# Mutating a minibinder against a butterfly CRAL-TRIO protein

The surface that the binder covers on this target, a CRAL-TRIO domain-containing protein from a butterfly (Papilionoidea), is built from helical segments and a short loop. It is largely hydrophobic, with some hydroxyl-bearing and charged side chains mixed in.

Target sequence: MADNSKTHEATKAIEQMREWINTQPHLPKDIDDYLLLRFAHSCYYDLEKAKVAADLFFTFRADNSSFITDRDPLSPHMQKILSIINIGYLKLPGKRNLWVYQINDPGLNIYEYMLDVKLFFLSTDAWLLSNDELEESDIVIMDVKDISLKFLTKYSMSVAKKVAKYQEEVVPIRLKQVHIVNTPVVMDTIYGLMKPFLKKELTDLIYFHQPNSQTLYKYLDKEELPEDYGGTRPKMEELNKSIVELIMKYRERLNEKLWVAIDKKSKNKSSADKSSTESSSFRSLGID

The starting minibinder, 90 residues long: MTKKEKKLKELAEKMVKVSNFSDSFKEEAEEVLKNDELDLELYMFINQVLIASYEKQKKENGDDSDDSDETKEAMKESKKYLKKVEKEES

The two are predicted to dock like this:
């Protein structure tokens, strides 16, 4: 399959996105061409939508810096969450990318929701830095076998709404299906409470599969799956090693404030410059 | 604990006690409700989850003709109080 990153359409999209970026004082100016291309590609080359997604990508990070900071993969807290979550990434026929998130914490004694969120951003940012081949579609499996009512004491509705908005409108992928597998009642219920805050375009992509059900195989060929799910591809534990290696490869960049919209400090250097009057930023929570 | 938190805790405990939830589900809910660090948002969320779980179970098992009067009243009381709290906190 030809690499779409070198087509005339891709070249033109990068040029137009770069021109637009240069007119936006709050956006970083040293953004890689390939990231600009991912915004265009994920929006099917509708550049007005791609500009909106790019703006949100950088401003969301400025407004929600706790999701992308203090996430060193070697830190004790990130090692803690990495010990219970396996992430798998597989390429399937037809330029389909398969992402699998598998929680392995019986009793939820280790799990922390904010660390799970940090890991999502850490792994996704590592993947974006890898400049992997452009996909035609992305498919997600979320294995929630160890989620229980105890999860309610760890959950934050406000954080979850922000993450969902990032997944719906911001992350530069072509999401086609989300499969929630090994679903307990609590996950169905959480979804039901979240659903009014989600776009129909996302909710139409979400499928729930009960433990021991064969219904996942209506959507994905069994042999395309990791061994954990009845397939012939490597176990999740092995696939996770590749994601950890990718995170480690980009560790130094991932420990910086990567891809954050620029906060233009005031011109308070004109006279006394000792005034550290901080303007209110409560209106900068732009996820509403 | 505030008055709202105490009331929501009591409502959740009642729903767990009187419902036809599985023994394992009830045990999990009781353990969650023993947590002294829950705030208003979490008590509201727990009540919403219990009500939604009851309604899902009812759909899967038919209408509510098989439920005790005590179960039906507990769910109605929690729904009513949740709406009151949501309005006051909005």
């Amino acid at each position: 399959m030809a690499d779409n990153s070198k087509t005339h359409e891709a070249t033109k999209a990068i040029e137009q996105m770069r021109e637009w970026i240069n007119t936006q004082p709050h956006l970083p100016k040293d953004i890689d061409d390939y990231l600009l291309l991912r915004f265009a590609h994920s929006c099917y080359y509708d550049l007005e939508k791609a500009k909106v997604a790019a703006d949100l990508f950088f401003t969301f990070r400025a407004d929600n810096s706790s999701f992308i900071t203090d996430r060193d993969p070697l830190s004790p807290h990130m090692q803690k969450i990495l010990s219970i979550i396996n992430i798998g990434y597989l390429k399937l026929p037809g330029k389909r990318n398969l992402w699998v998130y598998q929680i392995n914490d019986p009793g939820l004694n280790i799990y922390e929701y904010m660390l799970d969120v940090k890991l999502f951003f850490l792994s996704t940012d590592a993947w974006l830095l890898s400049n992997d081949e452009l996909e035609e579609s992305d498919i997600v499996i979320m294995d929630v076998k160890d989620i229980s009512l105890k999860f309610l004491t760890k959950y934050s509705m406000s954080v979850a709404k922000k993450v969902a908005k990032y997944q719906e409108e911001v992350v530069p992928i072509r999401l086609k299906q989300v499969h929630i597998v090994n679903t307990p009642v609590v996950m169905d219920t959480i979804y039901g409470l979240m659903k009014p805050f989600l776009k129909k375009e996302l909710t139409d992509l979400i499928y729930f599969h009960q433990p021991n059900s064969q219904t996942l195989y209506k959507y994905l060929d069994k042999e395309e799956l990791p061994e954990d799910y009845g397939g012939t591809r490597p176990k999740m534990e092995e696939l996770n090693k590749s994601i950890v290696e990718l995170i480690m490869k980009y560790r130094e960049r991932l420990n910086e404030k990567l891809w954050v919209a620029i906060d233009k400090k005031s011109k308070n250097k004109s006279s006394a410059d000792k005034s550290s009057t901080e303007s209110s930023s409560f209106r900068s929570l732009g996820i509403d | 604990m505030t008055k709202k938190e105490k009331k929501l805790k009591e409502l959740a405990e009642k729903m767990v006690k009187v419902s036809n939830f599985s023994d394992s589900f009830k045990e999990e809910a009781e353990e969650v409700l023993k947590n002294d660090e829950l705030d208003l948002e979490l008590y509201m969320f727990i009540n919403q989850v219990l009500i939604a779980s009851y309604e899902k179970q009812k759909k899967e098992n038919g209408d509510d003709s098989d439920d005790s009067d005590e179960t039906k009243e507990a769910m109605k009381e929690s729904k009513k109080y949740l709406k009151k709290v949501e309005k006051e906190e909005s």

Helix 2 of the binder gathers Phe25, Glu28 and Val32 around target Leu149, and Glu28 also hydrogen-bonds to that leucine's backbone. Binder Val32, Leu38 and Leu42 meet target Thr153. From helix 3, Phe45 lies against target Leu152, Tyr155, Met157, Ile190 and Leu193. Further along, binder Gln48 touches target Leu193, binder Val49 meets target Leu152 and Thr189, and binder Lys56 forms a salt bridge with target Asp188.

All structures and effects on binding described here come from computation, not measurement. Each candidate is made by mutating the best design so far and is compared with it.

## Candidate 1: E28Y/K56Y

In silico, E28Y/K56Y should greatly lower affinity for the target. Tyrosines replace both the glutamate that bonds to the backbone of target Leu149 and the lysine that pairs with target Asp188. The variant cannot be placed reliably on the target, so its new contacts are unknown, and this candidate alone cannot separate the two mutations. The starting design stays.

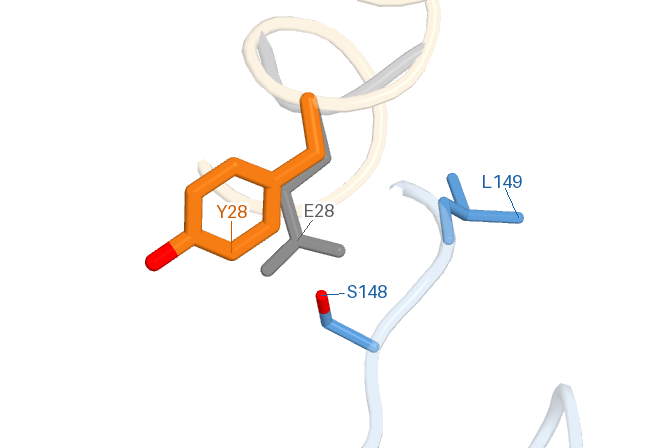
E28Y laid onto the earlier design's pose, with the old side chain in gray, the new one in orange, and target Ser148 and Leu149 in blue. Throughout, dashed lines are the polar contacts of just the one model drawn; the text counts only contacts that most of the models share.

## Candidate 2: E28R

In the E28R variant, predicted recognition of the target is far poorer. Arginine reverses the charge at this helix 2 position and cannot accept a hydrogen bond from the target backbone as glutamate can. Nearby target Lys150 might also repel it, though no dependable pose emerges to check either idea. The mutation is dropped.

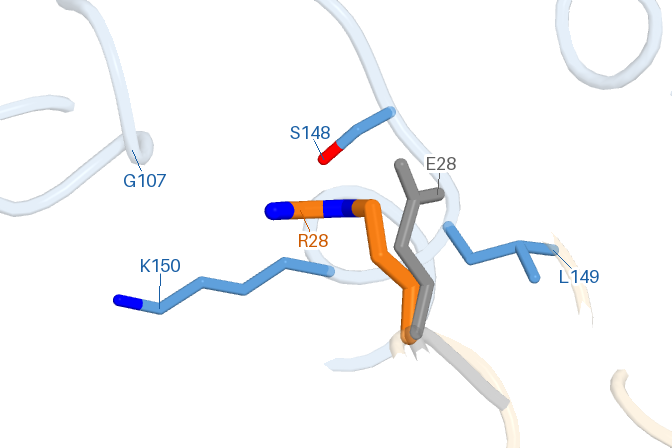
E28R laid onto the earlier design's pose, beside target Gly107, Ser148, Leu149 and Lys150.

## Candidate 3: E28Y

Under E28Y alone, modelled binding is far worse. Again the binder has no trustworthy placement, this time with its Lys56 intact. Replacing the glutamate with a bulky, neutral ring beside target Leu149 is therefore damaging enough by itself, while the effect of K56Y remains unknown. The starting design is still the best so far.

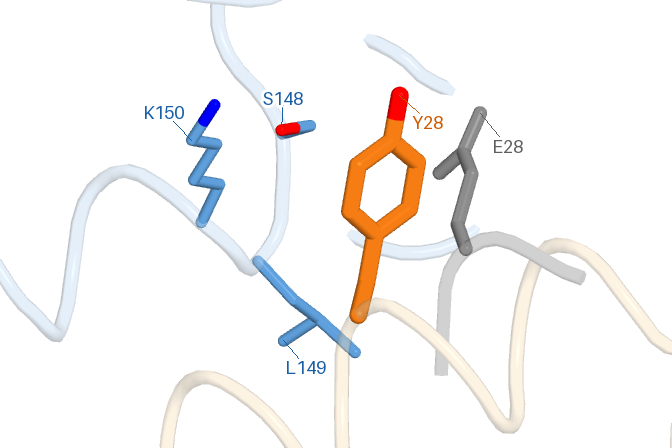
E28Y with target Ser148, Leu149 and Lys150.

## Candidate 4: L42N

Carrying L42N, the modelled complex appears more stable than that of the best design so far. The leucine in helix 3 rests against target Thr153, whereas asparagine only grazes target Leu152, Thr153 and Tyr155. Meanwhile, binder Glu41 gains contact with target Ser156, including a hydrogen bond. A smaller side chain may let this part of the helix settle against the target's loop. L42N is carried forward.

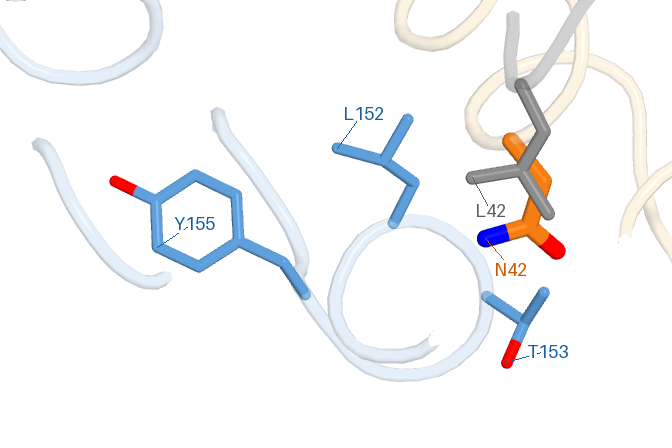
L42N with target Leu152, Thr153 and Tyr155.

## Candidate 5: N42Y

By computation, N42Y should sharply reduce affinity. Tyrosine makes fuller contact than asparagine with target Leu152, Thr153 and Tyr155, and hydrogen-bonds to the Tyr155 backbone. However, binder Glu41 loses its hold on target Ser156 and on the backbone of Met157. The large ring seems to make its own contacts at its neighbour's expense. Asn42 stays.

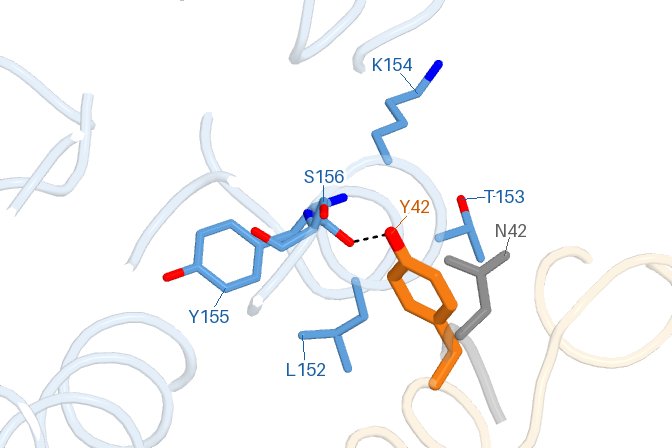
N42Y with the target stretch from Leu152 to Ser156.

## Candidate 6: F25Y/E28D

In the F25Y/E28D variant, recognition of the target is predicted to be poorer. One mutation adds a hydroxyl to a helix 2 ring, and the other shortens the acidic side chain. Both positions still touch target Leu149, and binder Glu31 even gains a salt bridge with target Lys150. The contacts do not explain the decline, and neither mutation can be singled out. Both are discarded.

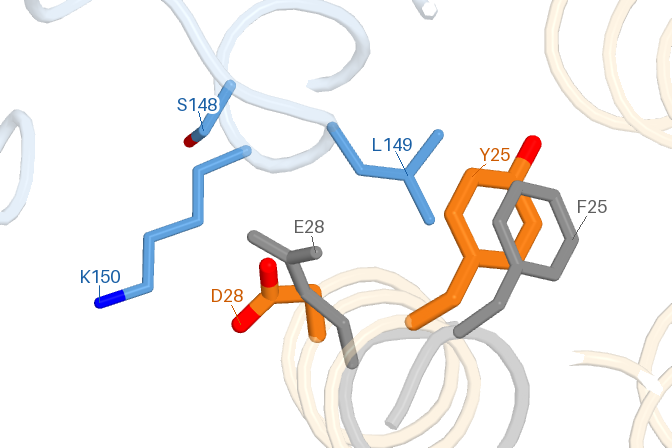
F25Y/E28D with target Ser148, Leu149 and Lys150.

## Candidate 7: V32H

Under V32H, binding is expected to be much worse. The valine in helix 2 sits against target Leu149 and Thr153, while the histidine variant yields no reliable bound arrangement. A larger, more polar ring plausibly fits badly in that space. Val32 is retained.

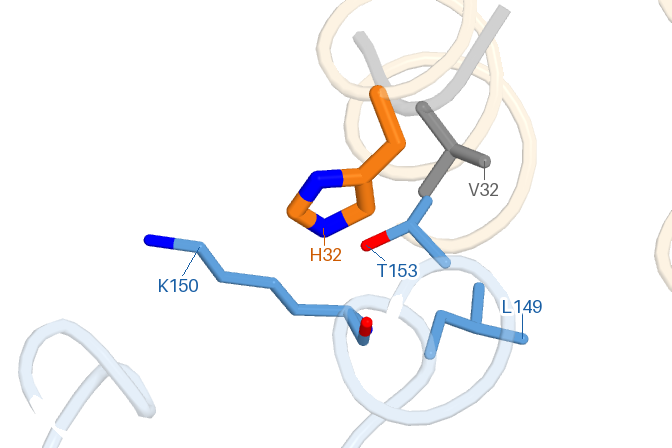
V32H with target Leu149, Lys150 and Thr153.

## Candidate 8: N42P

Carrying N42P, the computed complex appears about as stable as that of the best design so far. Proline rests on target Thr153, which asparagine only brushes. Elsewhere, binder Glu28, Val32 and Val49 gain contact with target Ser148, Lys150 and Leu149, respectively. Binder Phe25 leaves target Leu149, Val32 leaves target Thr153, and Glu41 loses its hydrogen bond to target Ser156.

These shifts may cancel, so that hydrogen bond does not look indispensable. Across the residues tried at position 42, compactness fits the outcomes better than polarity does. Asn42 is kept.

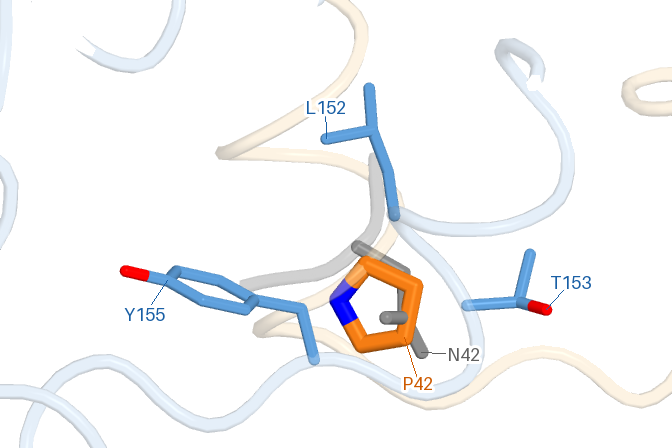
N42P with target Leu152, Thr153 and Tyr155.

## Candidate 9: E28N

In silico, E28N should lower affinity for the target. In the current design, binder Glu28 simply lies against target Leu149, and asparagine does the same, so the contacts offer no clear explanation. The glutamate's length, its charge or both may matter, which would agree with every replacement tried here. Glu28 stays.

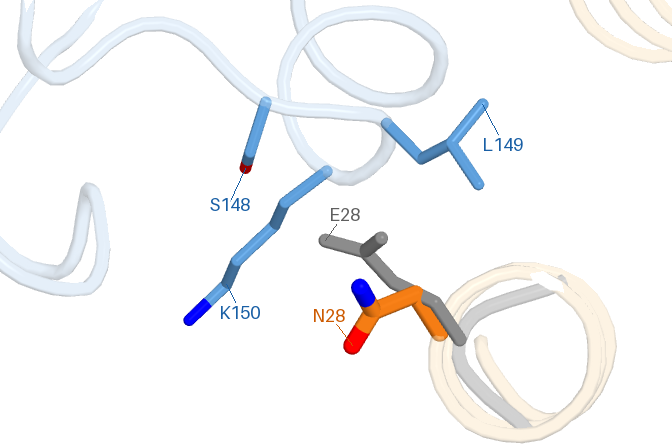
E28N with target Ser148, Leu149 and Lys150.

## Candidate 10: V49M

In the V49M variant, modelled recognition is poorer. Methionine keeps the valine's contacts with target Leu152 and Thr189 and extends to Leu149 and Leu193. Along the same binder helix, though, Phe45 loses target Ile190 and Glu41 loses its hydrogen bond to target Ser156. The long, flexible chain may unsettle how helix 3 sits. The mutation is not kept.

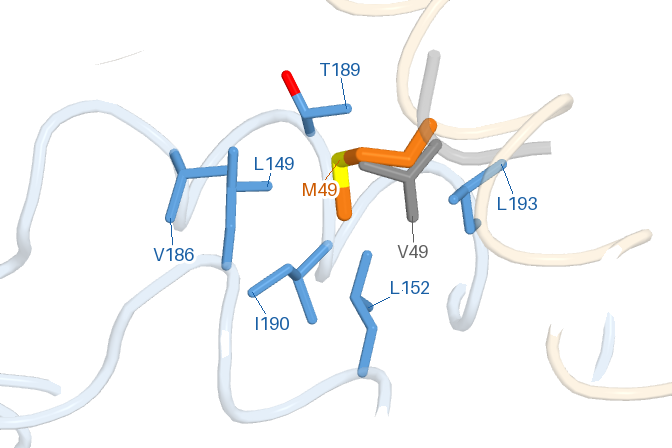
V49M with target Leu149, Leu152, Val186, Thr189, Ile190 and Leu193.

## Candidate 11: V49F

Under V49F, predicted binding to the target is better. Phenylalanine also keeps target Leu152 and Thr189, and it adds Leu149, Val186 and Ile190. Since methionine is larger than valine too, size alone is an unlikely explanation. A flat, rigid ring probably matches this hydrophobic patch more closely. V49F joins L42N in the best design so far.

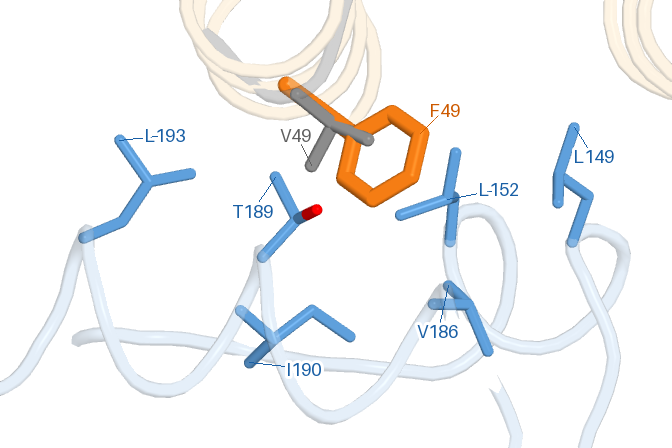
V49F with target Leu149, Leu152, Val186, Thr189, Ile190 and Leu193.

## Candidate 12: E28R/F45Y

Carrying E28R/F45Y, the complex is predicted to be far less stable. Beforehand, binder Glu28 touches target Leu149, and binder Phe45 sits among target Leu152, Tyr155, Met157 and Ile190. Afterwards, the binder's position is too uncertain to assign contacts. A hydroxyl could be costly in that nonpolar setting, but E28R alone is already very damaging in the starting design, so F45Y cannot be judged. Neither is carried forward.

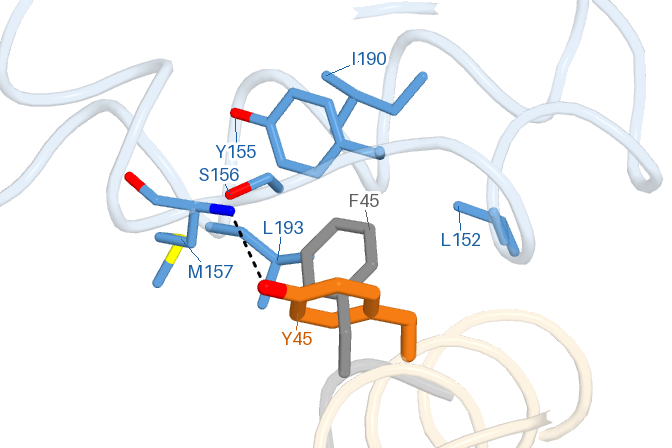
F45Y with target Leu152, Tyr155, Ser156, Met157, Ile190 and Leu193.

## Candidate 13: N20S/V32A

By computation, N20S/V32A should leave affinity about the same. Binder position 20 lies in a loop and makes no lasting target contact as either residue. At position 32, alanine only skims target Leu149 and Thr153, where valine makes firmer contact. Set beside V32H, this suggests that the site tolerates shrinking more readily than a large polar ring. The best design so far is unchanged.

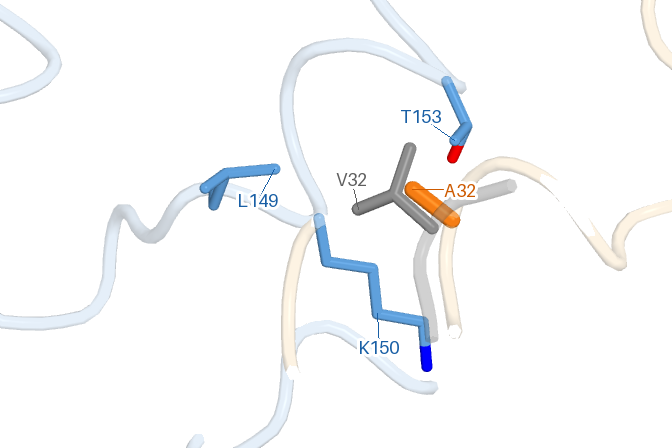
V32A with target Leu149, Lys150 and Thr153.

## Candidate 14: A29M/N35D

In the A29M/N35D variant, recognition of the target is expected to be better. The alanine in helix 2 hardly reaches target Leu149, whereas methionine lies against both Leu149 and Leu152. Binder loop position 35 makes only glancing contact with target Thr153 before and after. Added hydrophobic packing is a plausible reason, but neither mutation is tested alone, so the credit belongs to the pair. Both are kept.

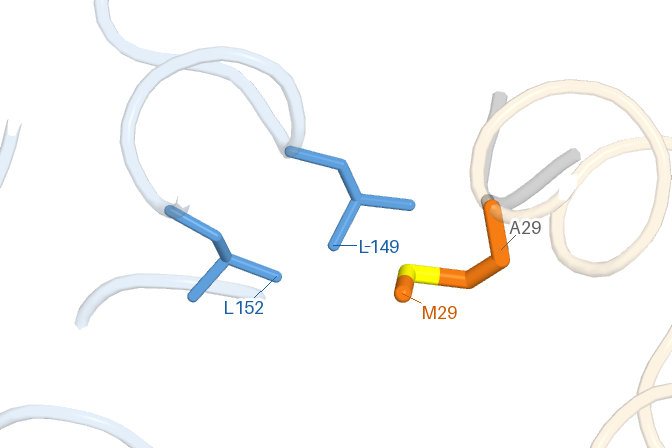
A29M with target Leu149 and Leu152.

## The final design

The best design overall carries A29M/N35D/L42N/V49F. It is predicted to bind far better than the starting design, and its interface is modelled with confidence.

Final sequence: MTKKEKKLKELAEKMVKVSNFSDSFKEEMEEVLKDDELDLENYMFINQFLIASYEKQKKENGDDSDDSDETKEAMKESKKYLKKVEKEES

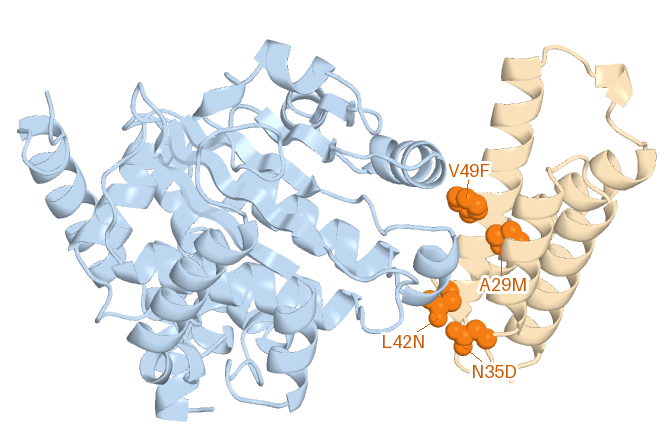
The whole final complex, with the target in pale blue, the binder in pale orange, and the side chains changed by A29M/N35D/L42N/V49F as orange spheres.

## What this target wants from a binder

The predictions favor a hydrophobic core spanning both binder helices. On helix 3, Phe45 and Phe49 bridge target Leu152 and Ile190, with phenylalanine preferred to valine or methionine at position 49, while Gln48 and Ala52 cover target Leu193. On helix 2, Phe25, Met29 and Val32 surround target Leu149, although the methionine's benefit is seen only together with binder Asp35.

Polar contacts flank this core in the favored design. Binder Glu41 hydrogen-bonds to target Ser156, Ser158 and the backbone of Met157, and binder Lys56 pairs with target Asp188, though neither is tested by a mutation of its own.

The predictions also favor keeping glutamate at binder position 28, a small nonpolar residue at 32, and a compact one such as asparagine or proline at 42. They weigh most heavily against tyrosine or arginine at 28, histidine at 32 and tyrosine at 42. On this surface, a larger side chain seems worth having only when its neighbours can keep their own contacts.